Researcher: The target is an RHS repeat-associated core domain protein from Acinetobacter.

Target sequence: MLGGSNIYQYAPNPIEWIDPYGLQATKNTCKVSFGHKITRYVSKAEALAIKANNGLVPIIRSNGKPSAKAIWVNDGSDFNPGKEKTRVVITVTEKGRAILNKNVVNDEMLSGESTHPDGIMVKTNEPGAKGIGRNVVPEFTKEIENICIQTKDSDGKWK

Starting binder: MELTEEEIKIIKKALKKVKKDLKKYVGEDLDDFVIKNVAPVKLDGTDFLLVRLQHKEDPEKVVIVEIDVEKNEKLVSFFPEWYDEVMKKLEKLQ

Folding the sequences together gives this model.
Amino acid sequence: MLGGSNIYQYAPNPIEWIDPYGLQATKNTCKVSFGHKITRYVSKAEALAIKANNGLVPIIRSNGKPSAKAIWVNDGSDFNPGKEKTRVVITVTEKGRAILNKNVVNDEMLSGESTHPDGIMVKTNEPGAKGIGRNVVPEFTKEIENICIQTKDSDGKWK
Amino acid sequence: MELTEEEIKIIKKALKKVKKDLKKYVGEDLDDFVIKNVAPVKLDGTDFLLVRLQHKEDPEKVVIVEIDVEKNEKLVSFFPEWYDEVMKKLEKLQ
């Protein structure tokens, strides 16, 4: 136990433990700003990761599995095949919008282990569902203006 | 605010597992990081502890550990500033 002492050498004090990211329930209101609205349906834990990092980021889950190579978002669609009850609502600059339309390929034209790391993948039947290639994610994240978390209540409403 | 003894125990247990994952998947030693913040967060009825760790020698290397207190489940995320390095390493393990 004491061998991991550097974990505790910076023991917190009450003032420094204030929620620096504004993630407490009463402060986590979804504020819509000007800009293009993008959504991503995720677990609560991933939503917190995106908010806490102010960006789309790599993760390692409790089972040790790392994040996927591409990150899928909705740009004018509502694609939620996993029926997640948590989503992030992201607004982006005009440049961020342009990134989602740059170097676009149809996901159905890819085969095998192919991905599209330097561009955007789309689906014929869900053209607003866009897969952001891993090399594009950092550029896209820089254009994020606002992130808020919404959860679906028992009436099916996002709040 | 002060952490309870139980919260400290939860964090210590989680960080032992995070040390293994960080080394395995990213090649970083958690002993090179220091805790900068711990924040309790409630999201839709679930209580989390968020632990922010920063590398001693590279301020852009920041790790967030999220701990679901009741389920004793964790998620590790990496600040966007080192995304490319992390993704290259994660790809090698797939």
């Amino acid at each position: 136990m004491l061998g991991g002492s550097n974990i505790y050498q910076y023991a917190p004090n009450p003032i420094e433990w204030i929620d620096p990211y504004g993630l407490q329930a009463t402060k986590n209101t979804c504020k819509v700003s000007f800009g293009h609205k993008i959504t991503r349906y995720v677990s609560k834990a991933e939503a917190l990761a995106i908010k806490a990092n102010n960006g789309l980021v790599p993760i390692i889950r409790s089972n040790g599995k790392p994040s996927a190579k591409a990150i899928w978002v909705n740009d004018g669609s509502d694609f939620n095949p996993g029926k997640e009850k948590t989503r992030v609502v992201i607004t982006v600059t005009e440049k961020g919008r342009a990134i989602l339309n740059k170097n676009v390929v149809n996901d159905e034209m890819l085969s095998g282990e192919s991905t599209h790391p330097d561009g955007i993948m789309v689906k014929t039947n869900e053209p607003g569902a866009k897969g952001i290639g891993r090399n594009v994610v950092p550029e896209f994240t820089k254009e994020i203006e606002n992130i808020c978390i919404q959860t679906k209540d028992s009436d099916g409403k996002w709040k | 605010m002060e952490l309870t003894e139980e919260e400290i125990k939860i964090i210590k247990k989680a960080l032992k597992k995070v040390k293994k994952d960080l080394k395995k998947y990213v090649g970083e030693d958690l002993d090179d990081f220091v805790i900068k913040n711990v924040a309790p967060v409630k999201l839709d009825g679930t209580d989390f502890l968020l632990v922010r760790l920063q590398h001693k020698e590279d301020p852009e290397k920041v790790v967030i550990v999220e701990i679901d207190v009741e389920k004793n489940e964790k998620l590790v995320s990496f600040f966007p500033e080192w995304y490319d390095e992390v993704m290259k390493k994660l790809e090698k393990l797939q």

Modeller: All structures and changes in binding discussed here are computational predictions, unconfirmed by measurement.

Researcher: With the starting binder as the reference, what does Glu2Ala/Phe78Tyr/Val86Thr do?

Modeller: It is predicted to be very harmful, and no reliable binding arrangement emerges. In the reference, binder Phe78 and Val86 both rest against target Pro58, while Glu2 has no lasting partner. Adding hydroxyls to that nonpolar patch may be costly, but the mutations cannot be judged separately.

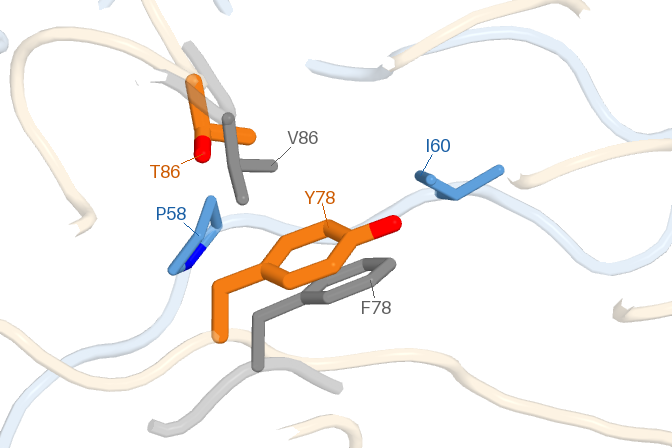
Phe78Tyr and Val86Thr near target Pro58 and Ile60, with old side chains gray, new ones orange and target residues blue. Here and below, any dashes link polar atoms that lie close in one sampled model; only those that persist from model to model count as bonds in the text.

Researcher: What about Val38Ala/Phe48Leu/Glu91Gln?

Modeller: The modelled interaction gets much weaker, and the binder's placement is uncertain. Its Val38 normally meets target Trp17, Phe48 covers target Lys44, Ala45 and Leu48, and Glu91 forms a salt bridge with target Arg134. Smaller hydrophobic side chains and the missing charge could all contribute.

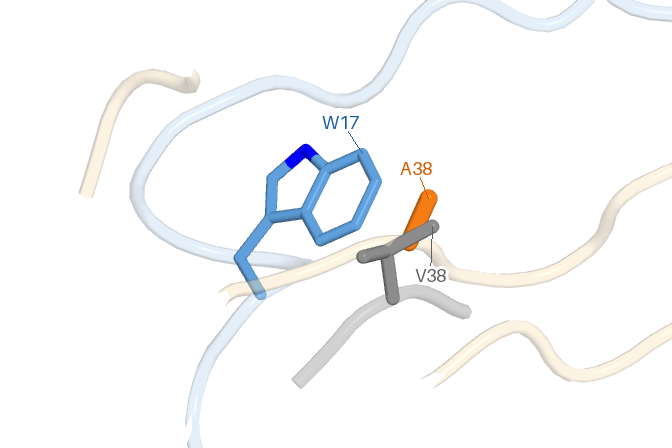
Val38Ala near target Trp17, with the variant overlaid on the reference pose.

Researcher: How does Leu75Val fare?

Modeller: It is predicted to be very harmful. On the binder's fourth strand, valine keeps leucine's contacts with target Ala45 and Ile59 but loses Glu46. Backbone hydrogen bonds from binder Lys74 to target Ser62 and binder Phe78 to target Pro58 also disappear, suggesting that leucine's reach helps seat the strand.

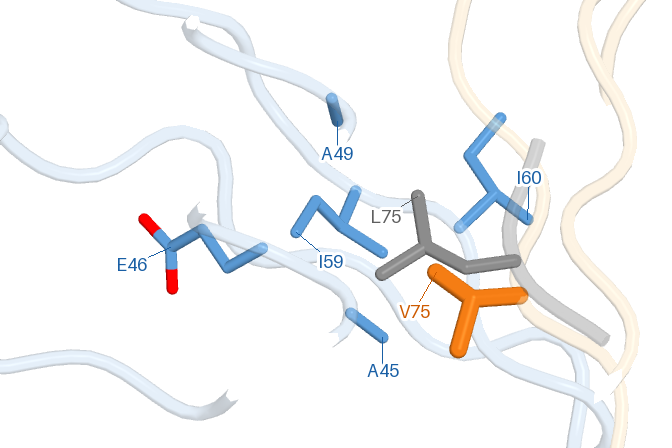
Leu75Val with target Ala45, Glu46 and Ile59.

Researcher: And Lys71Glu, in a binder loop?

Modeller: Modelled binding weakens sharply. Neither side chain consistently touches the target, yet the binder shifts and its Phe78 loses the backbone bond to target Pro58. Local contacts do not explain why the charge reversal matters.

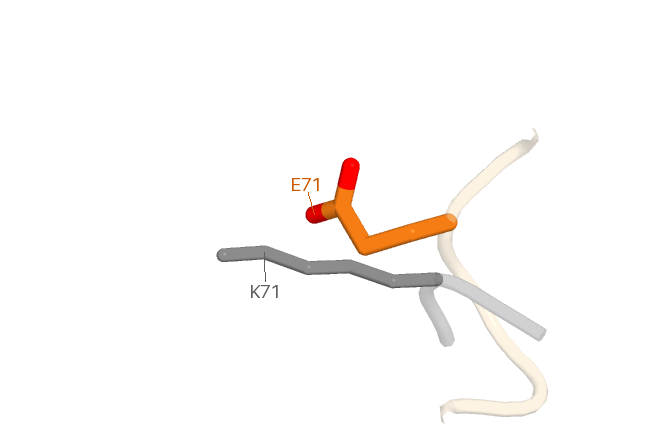
Lys71Glu, with no target residue close enough to draw.

Researcher: What happens with Leu75Gln?

Modeller: The prediction is again very harmful. Polar glutamine gives up leucine's contacts with target Ala45, Glu46 and Ile59. The binder moves, and its fourth strand loses hydrogen bonds to target Asn53, Ile60 and Ser62. Taken with valine, this suggests the site needs both length and hydrophobicity.

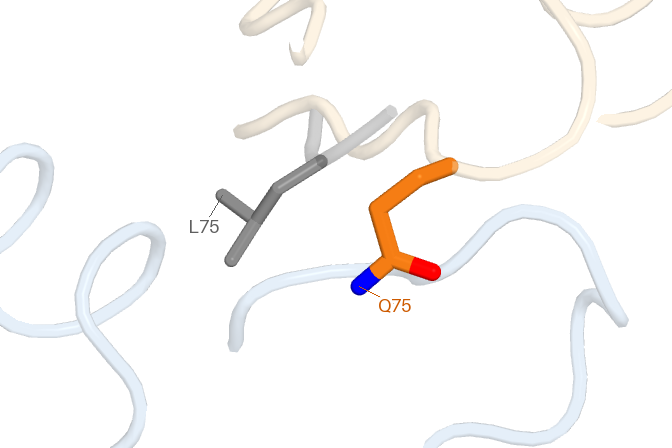
Leu75Gln, with the old binder overlaid on the new pose and no target residue within drawing range.

Researcher: How about Leu90Trp, in the binder's second helix?

Modeller: The modelled interaction gets weaker. Leucine lies against target Pro66, whereas tryptophan finds no stable partner and the binder docks differently. The large ring may not fit this spot.

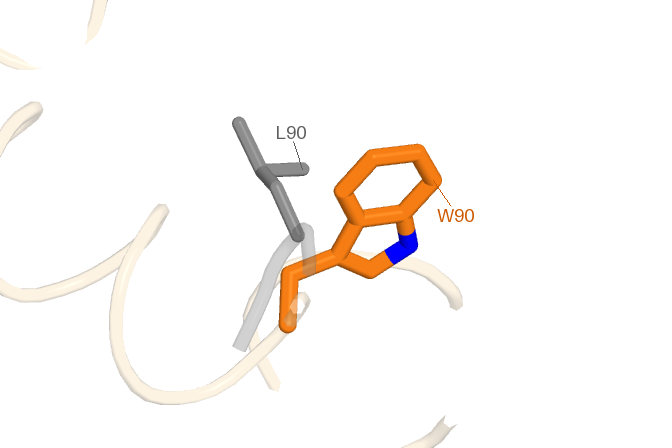
Leu90Trp, with the old binder superimposed on the new pose and no target residue near enough to show.

Researcher: What does Phe78Ser do?

Modeller: It is predicted to be very harmful. Serine hydrogen-bonds to target Asn53, but phenylalanine's contacts with target Pro58 and Ile60 go, along with the backbone bond to Pro58. Binder Tyr25 also releases target Gly64. A new polar bond apparently cannot replace a ring covering nonpolar surface.

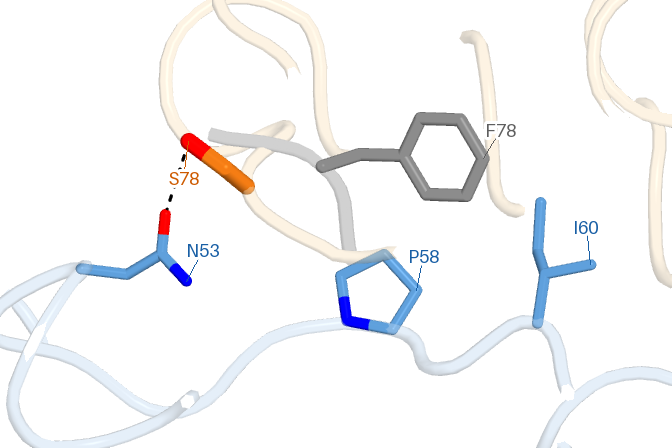
Phe78Ser with target Asn53, Pro58 and Ile60.

Researcher: And Val41Leu/Asp44Ile/Phe48Ile?

Modeller: Predicted binding is far weaker, with no dependable docking. In the reference, binder Val41 touches target Leu23 and Leu48, while binder Asp44 and Phe48 both engage target Lys44. Isoleucines can supply neither the aspartate's salt bridge nor the aromatic face, though each mutation's share is unknown.

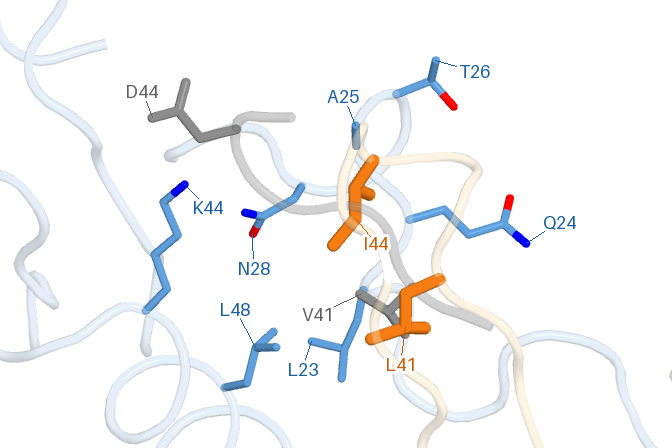
Asp44Ile and Val41Leu near target Leu23, Lys44 and Leu48, with the variant overlaid on the reference pose.

Researcher: What about Lys88Glu, in the binder's second helix?

Modeller: It is predicted to be helpful, and this variant becomes the reference. Lysine has no regular partner, while glutamate just grazes target Arg134. Swapping a positive charge for a negative one near that arginine plausibly improves the electrostatics, even though binder Val38 loses its contact with target Trp17.

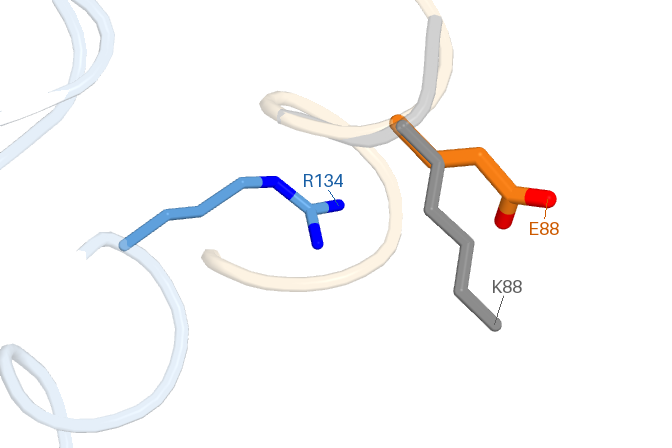
Lys88Glu with target Arg134.

Researcher: With Glu88 in place, how does Glu66Phe fare?

Modeller: The modelled interaction gets much weaker. On the binder's third strand, phenylalanine keeps the contacts with target Leu48 and Ala49 and adds Leu23, but cannot make glutamate's hydrogen bond to the Ala49 backbone. Binder Phe79 also leaves target Asn53. The ring's bulk may unsettle the surrounding fit.

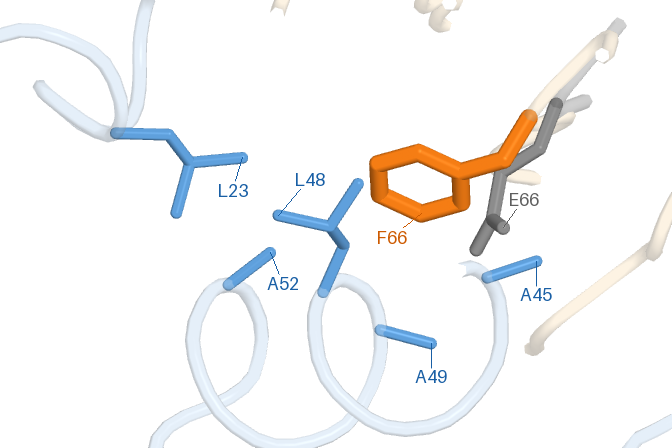
Glu66Phe with target Leu23, Leu48 and Ala49.

Researcher: And Val38Ile/Phe78Tyr/Glu88Asp?

Modeller: This combination is predicted to be very harmful. Binder Tyr78 meets target Pro66 instead of Pro58 and Ile60, forfeiting the backbone bond, and binder Tyr25 loses target Ile60 and Gly64. Ile38 only brushes target Ile15 and its neighbours, and Asp88 stays marginally near target Arg134. Tyrosine is a suspect, but is not isolated here.

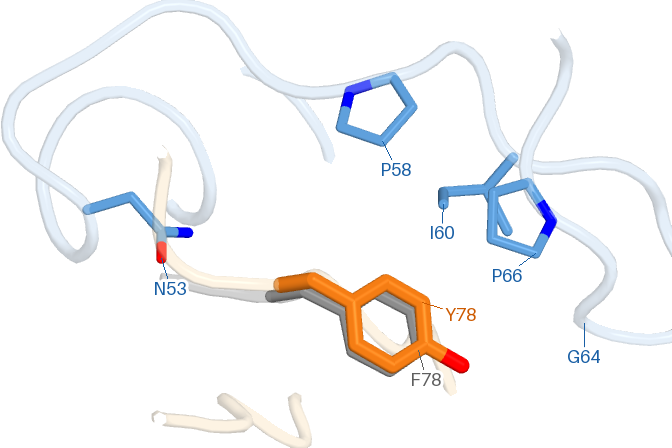
Phe78Tyr with target Pro58, Ile60 and Pro66.

Researcher: What happens with Leu3Val/Phe48Tyr/Leu75Gln?

Modeller: Modelled binding falls steeply, and no trustworthy arrangement appears. In the reference, binder Leu3 hardly reaches target Ile15, whereas Phe48 and Leu75 both lean on target Ala45. Leu75Gln is already very harmful alone in the predictions, so this says little about the other mutations.

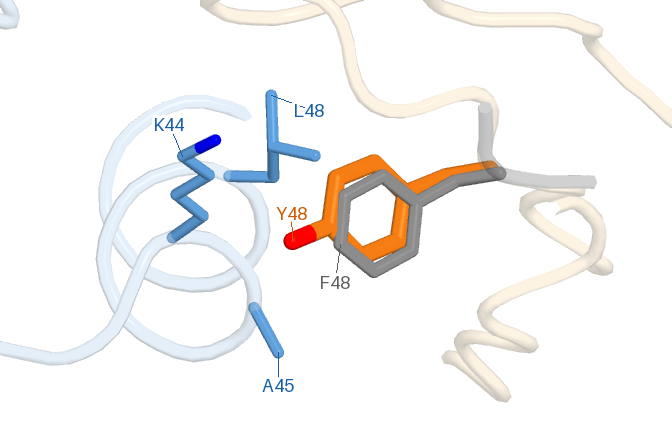
Phe48Tyr with target Lys44, Ala45 and Leu48.

Researcher: How about Phe48Trp/Val76Ile/Glu91Asp?

Modeller: The modelled interaction gets stronger, making this the new reference, with Glu88 retained. Binder Trp48 covers the same target Lys44, Ala45 and Leu48 with a broader ring. Ile76 keeps its backbone bond to target Ile60 and adds side-chain contact, while Asp91 preserves the salt bridge to target Arg134. Binder Ile64 now reaches target Ala52, and Leu75 reaches target Arg61. Fuller packing may outweigh the hydrogen bonds lost to target Lys44 and Ala49, but no single mutation can take the credit.

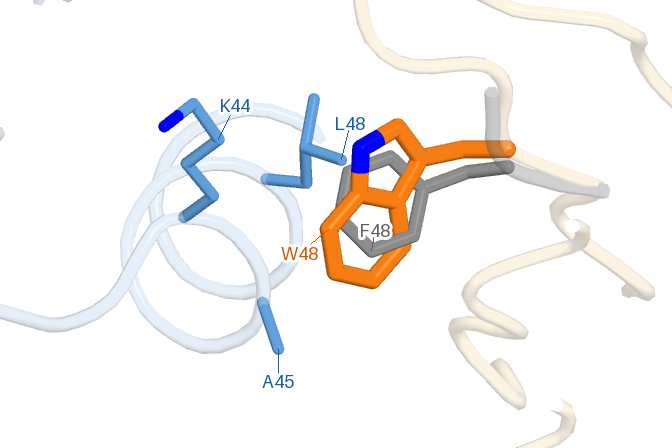
Phe48Trp with target Lys44, Ala45 and Leu48.

Researcher: From there, what does Lys12Glu/Ile64Val/Glu66Lys do?

Modeller: It is predicted to be very harmful. The binder adopts another orientation, with none of the new residues holding the target. Lost are Lys12's faint contact with target Leu2 and Asn6, Ile64's contact with target Ala52, and Glu66's with target Leu48 and Ala49. Either charge reversal, or the shorter valine, could be involved.

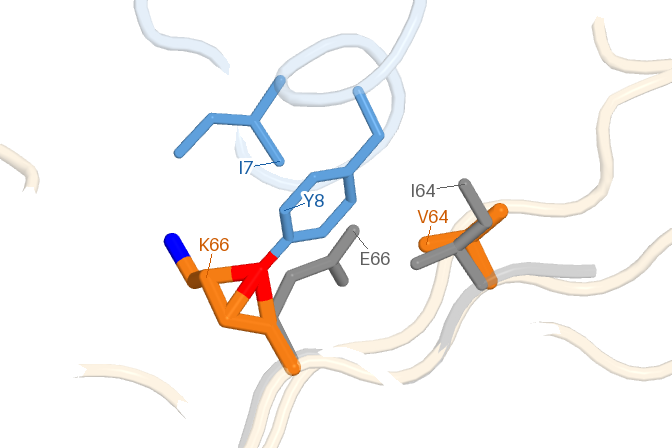
Glu66Lys and Ile64Val near target Ile7 and Tyr8, with the old binder overlaid on the new pose.

Researcher: And Lys12Thr/Leu43Met/Glu66Tyr?

Modeller: The predicted interaction is much weaker. Binder Met43 keeps target Lys44, Leu48 and Ile149 but loses Thr151, and Thr12 merely skims target Ile7. Tyr66 retains target Leu48 and Ala49 and hydrogen-bonds to Asn53, yet binder Ile64 loses target Ala52. An aromatic residue at 66 again accompanies a setback, although the other mutations cloud the cause.

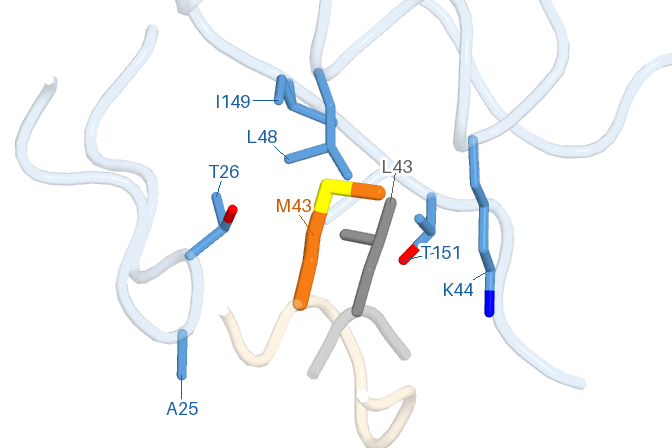
Leu43Met with target Lys44, Leu48, Ile149 and Thr151.

Researcher: What about Asp31Thr/Leu53Val/Glu73Asp?

Modeller: These are predicted to be very harmful together. Binder Thr31 drops aspartate's hydrogen bond to target Tyr10, while Asp73 turns a glancing contact with target Ser62 into a hydrogen bond. Binder Leu75 also loses target Glu46 and Arg61. Binder position 53 stays off the interface, so any effect there is presumably indirect.

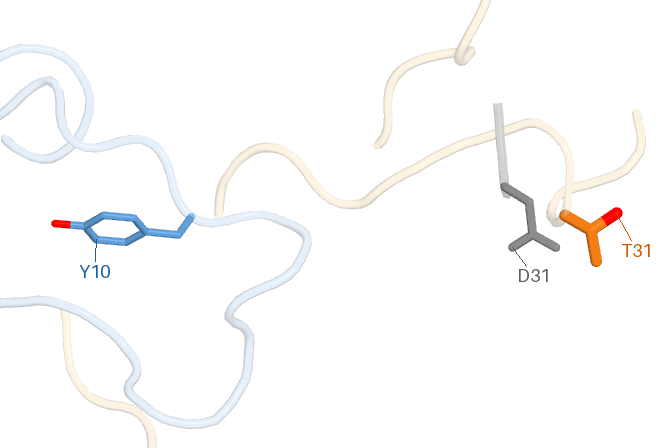
Asp31Thr with target Tyr10.

Researcher: How does Val38Ile/Ser77Ile/Met87Phe fare?

Modeller: The modelled interaction gets far weaker, and the docking is unresolved. In the reference, binder Val38 lightly touches target Ile15 to Trp17, Ser77 hydrogen-bonds to target Asn53, and Met87 nestles against target Pro58, Ser67 and Arg134. Losing the hydroxyl or crowding these sites with bulkier side chains might be responsible.

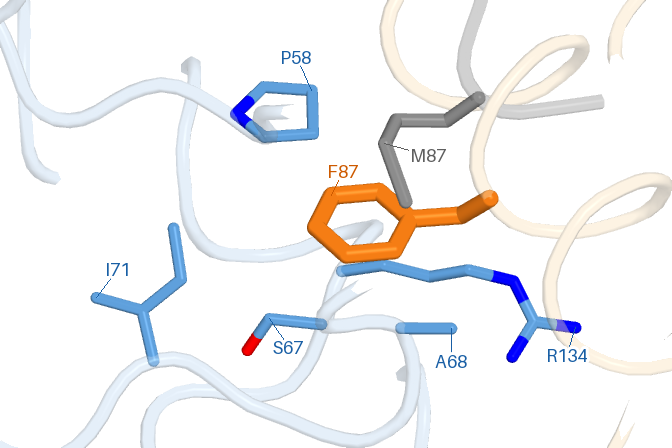
Met87Phe with target Pro58, Ser67 and Arg134.

Researcher: And Arg52Asp, on the binder's second strand?

Modeller: It is predicted to be harmful. Arginine lies against target Trp17, whereas aspartate hydrogen-bonds to target Tyr21 instead. A long, positive side chain probably suits the tryptophan ring better than a short acid does.

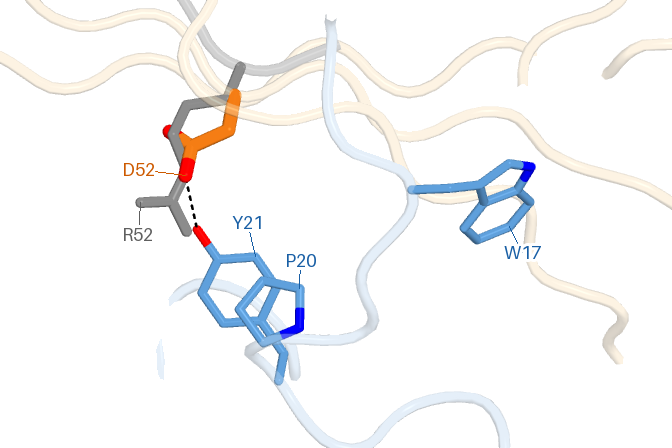
Arg52Asp with target Trp17 and Tyr21.

Researcher: Which design comes out best overall?

Modeller: The one carrying Phe48Trp/Val76Ile/Lys88Glu/Glu91Asp. It is predicted to bind more strongly than the starting binder, and its interface is modelled with confidence.

Final binder: MELTEEEIKIIKKALKKVKKDLKKYVGEDLDDFVIKNVAPVKLDGTDWLLVRLQHKEDPEKVVIVEIDVEKNEKLISFFPEWYDEVMEKLDKLQ

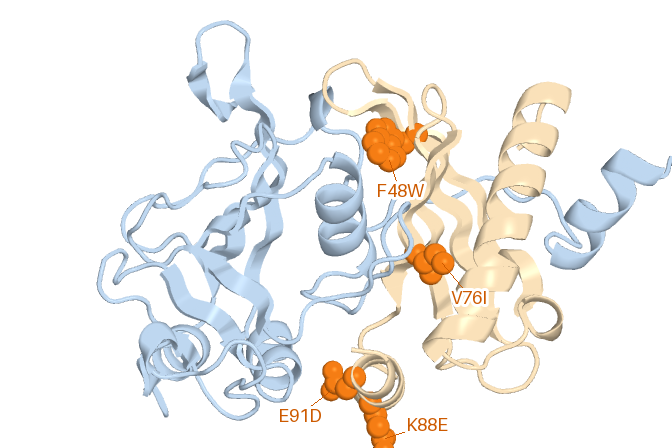
The final complex, with the target pale blue, the binder pale orange and side chains that differ from the start as orange spheres.

Researcher: What does this target want from a binder?

Modeller: The predictions favor a binder strand, residues 74 to 78, paired by backbone hydrogen bonds with target Pro58, Ile60 and Ser62. On that strand they favor leucine at 75, phenylalanine at 78, a hydrophobic residue such as isoleucine at 76, and probably serine at 77 for target Asn53.

Around target Lys44, Ala45 and Leu48, the preferred design has tryptophan at binder position 48, leucine at 43, aspartate at 44 and glutamate at 66. Of these, only position 66 is varied alone. Acidic residues at binder positions 88 and 91 appear to suit target Arg134, while binder Leu90 fits target Pro66 and binder Arg52 lies against target Trp17.

The predictions discourage shortening binder Leu75 or Phe78 or making them polar, placing bulky rings at 66 or 90, and reversing the charge at 52 or 71. A new hydrogen bond does not appear to compensate when established packing is lost.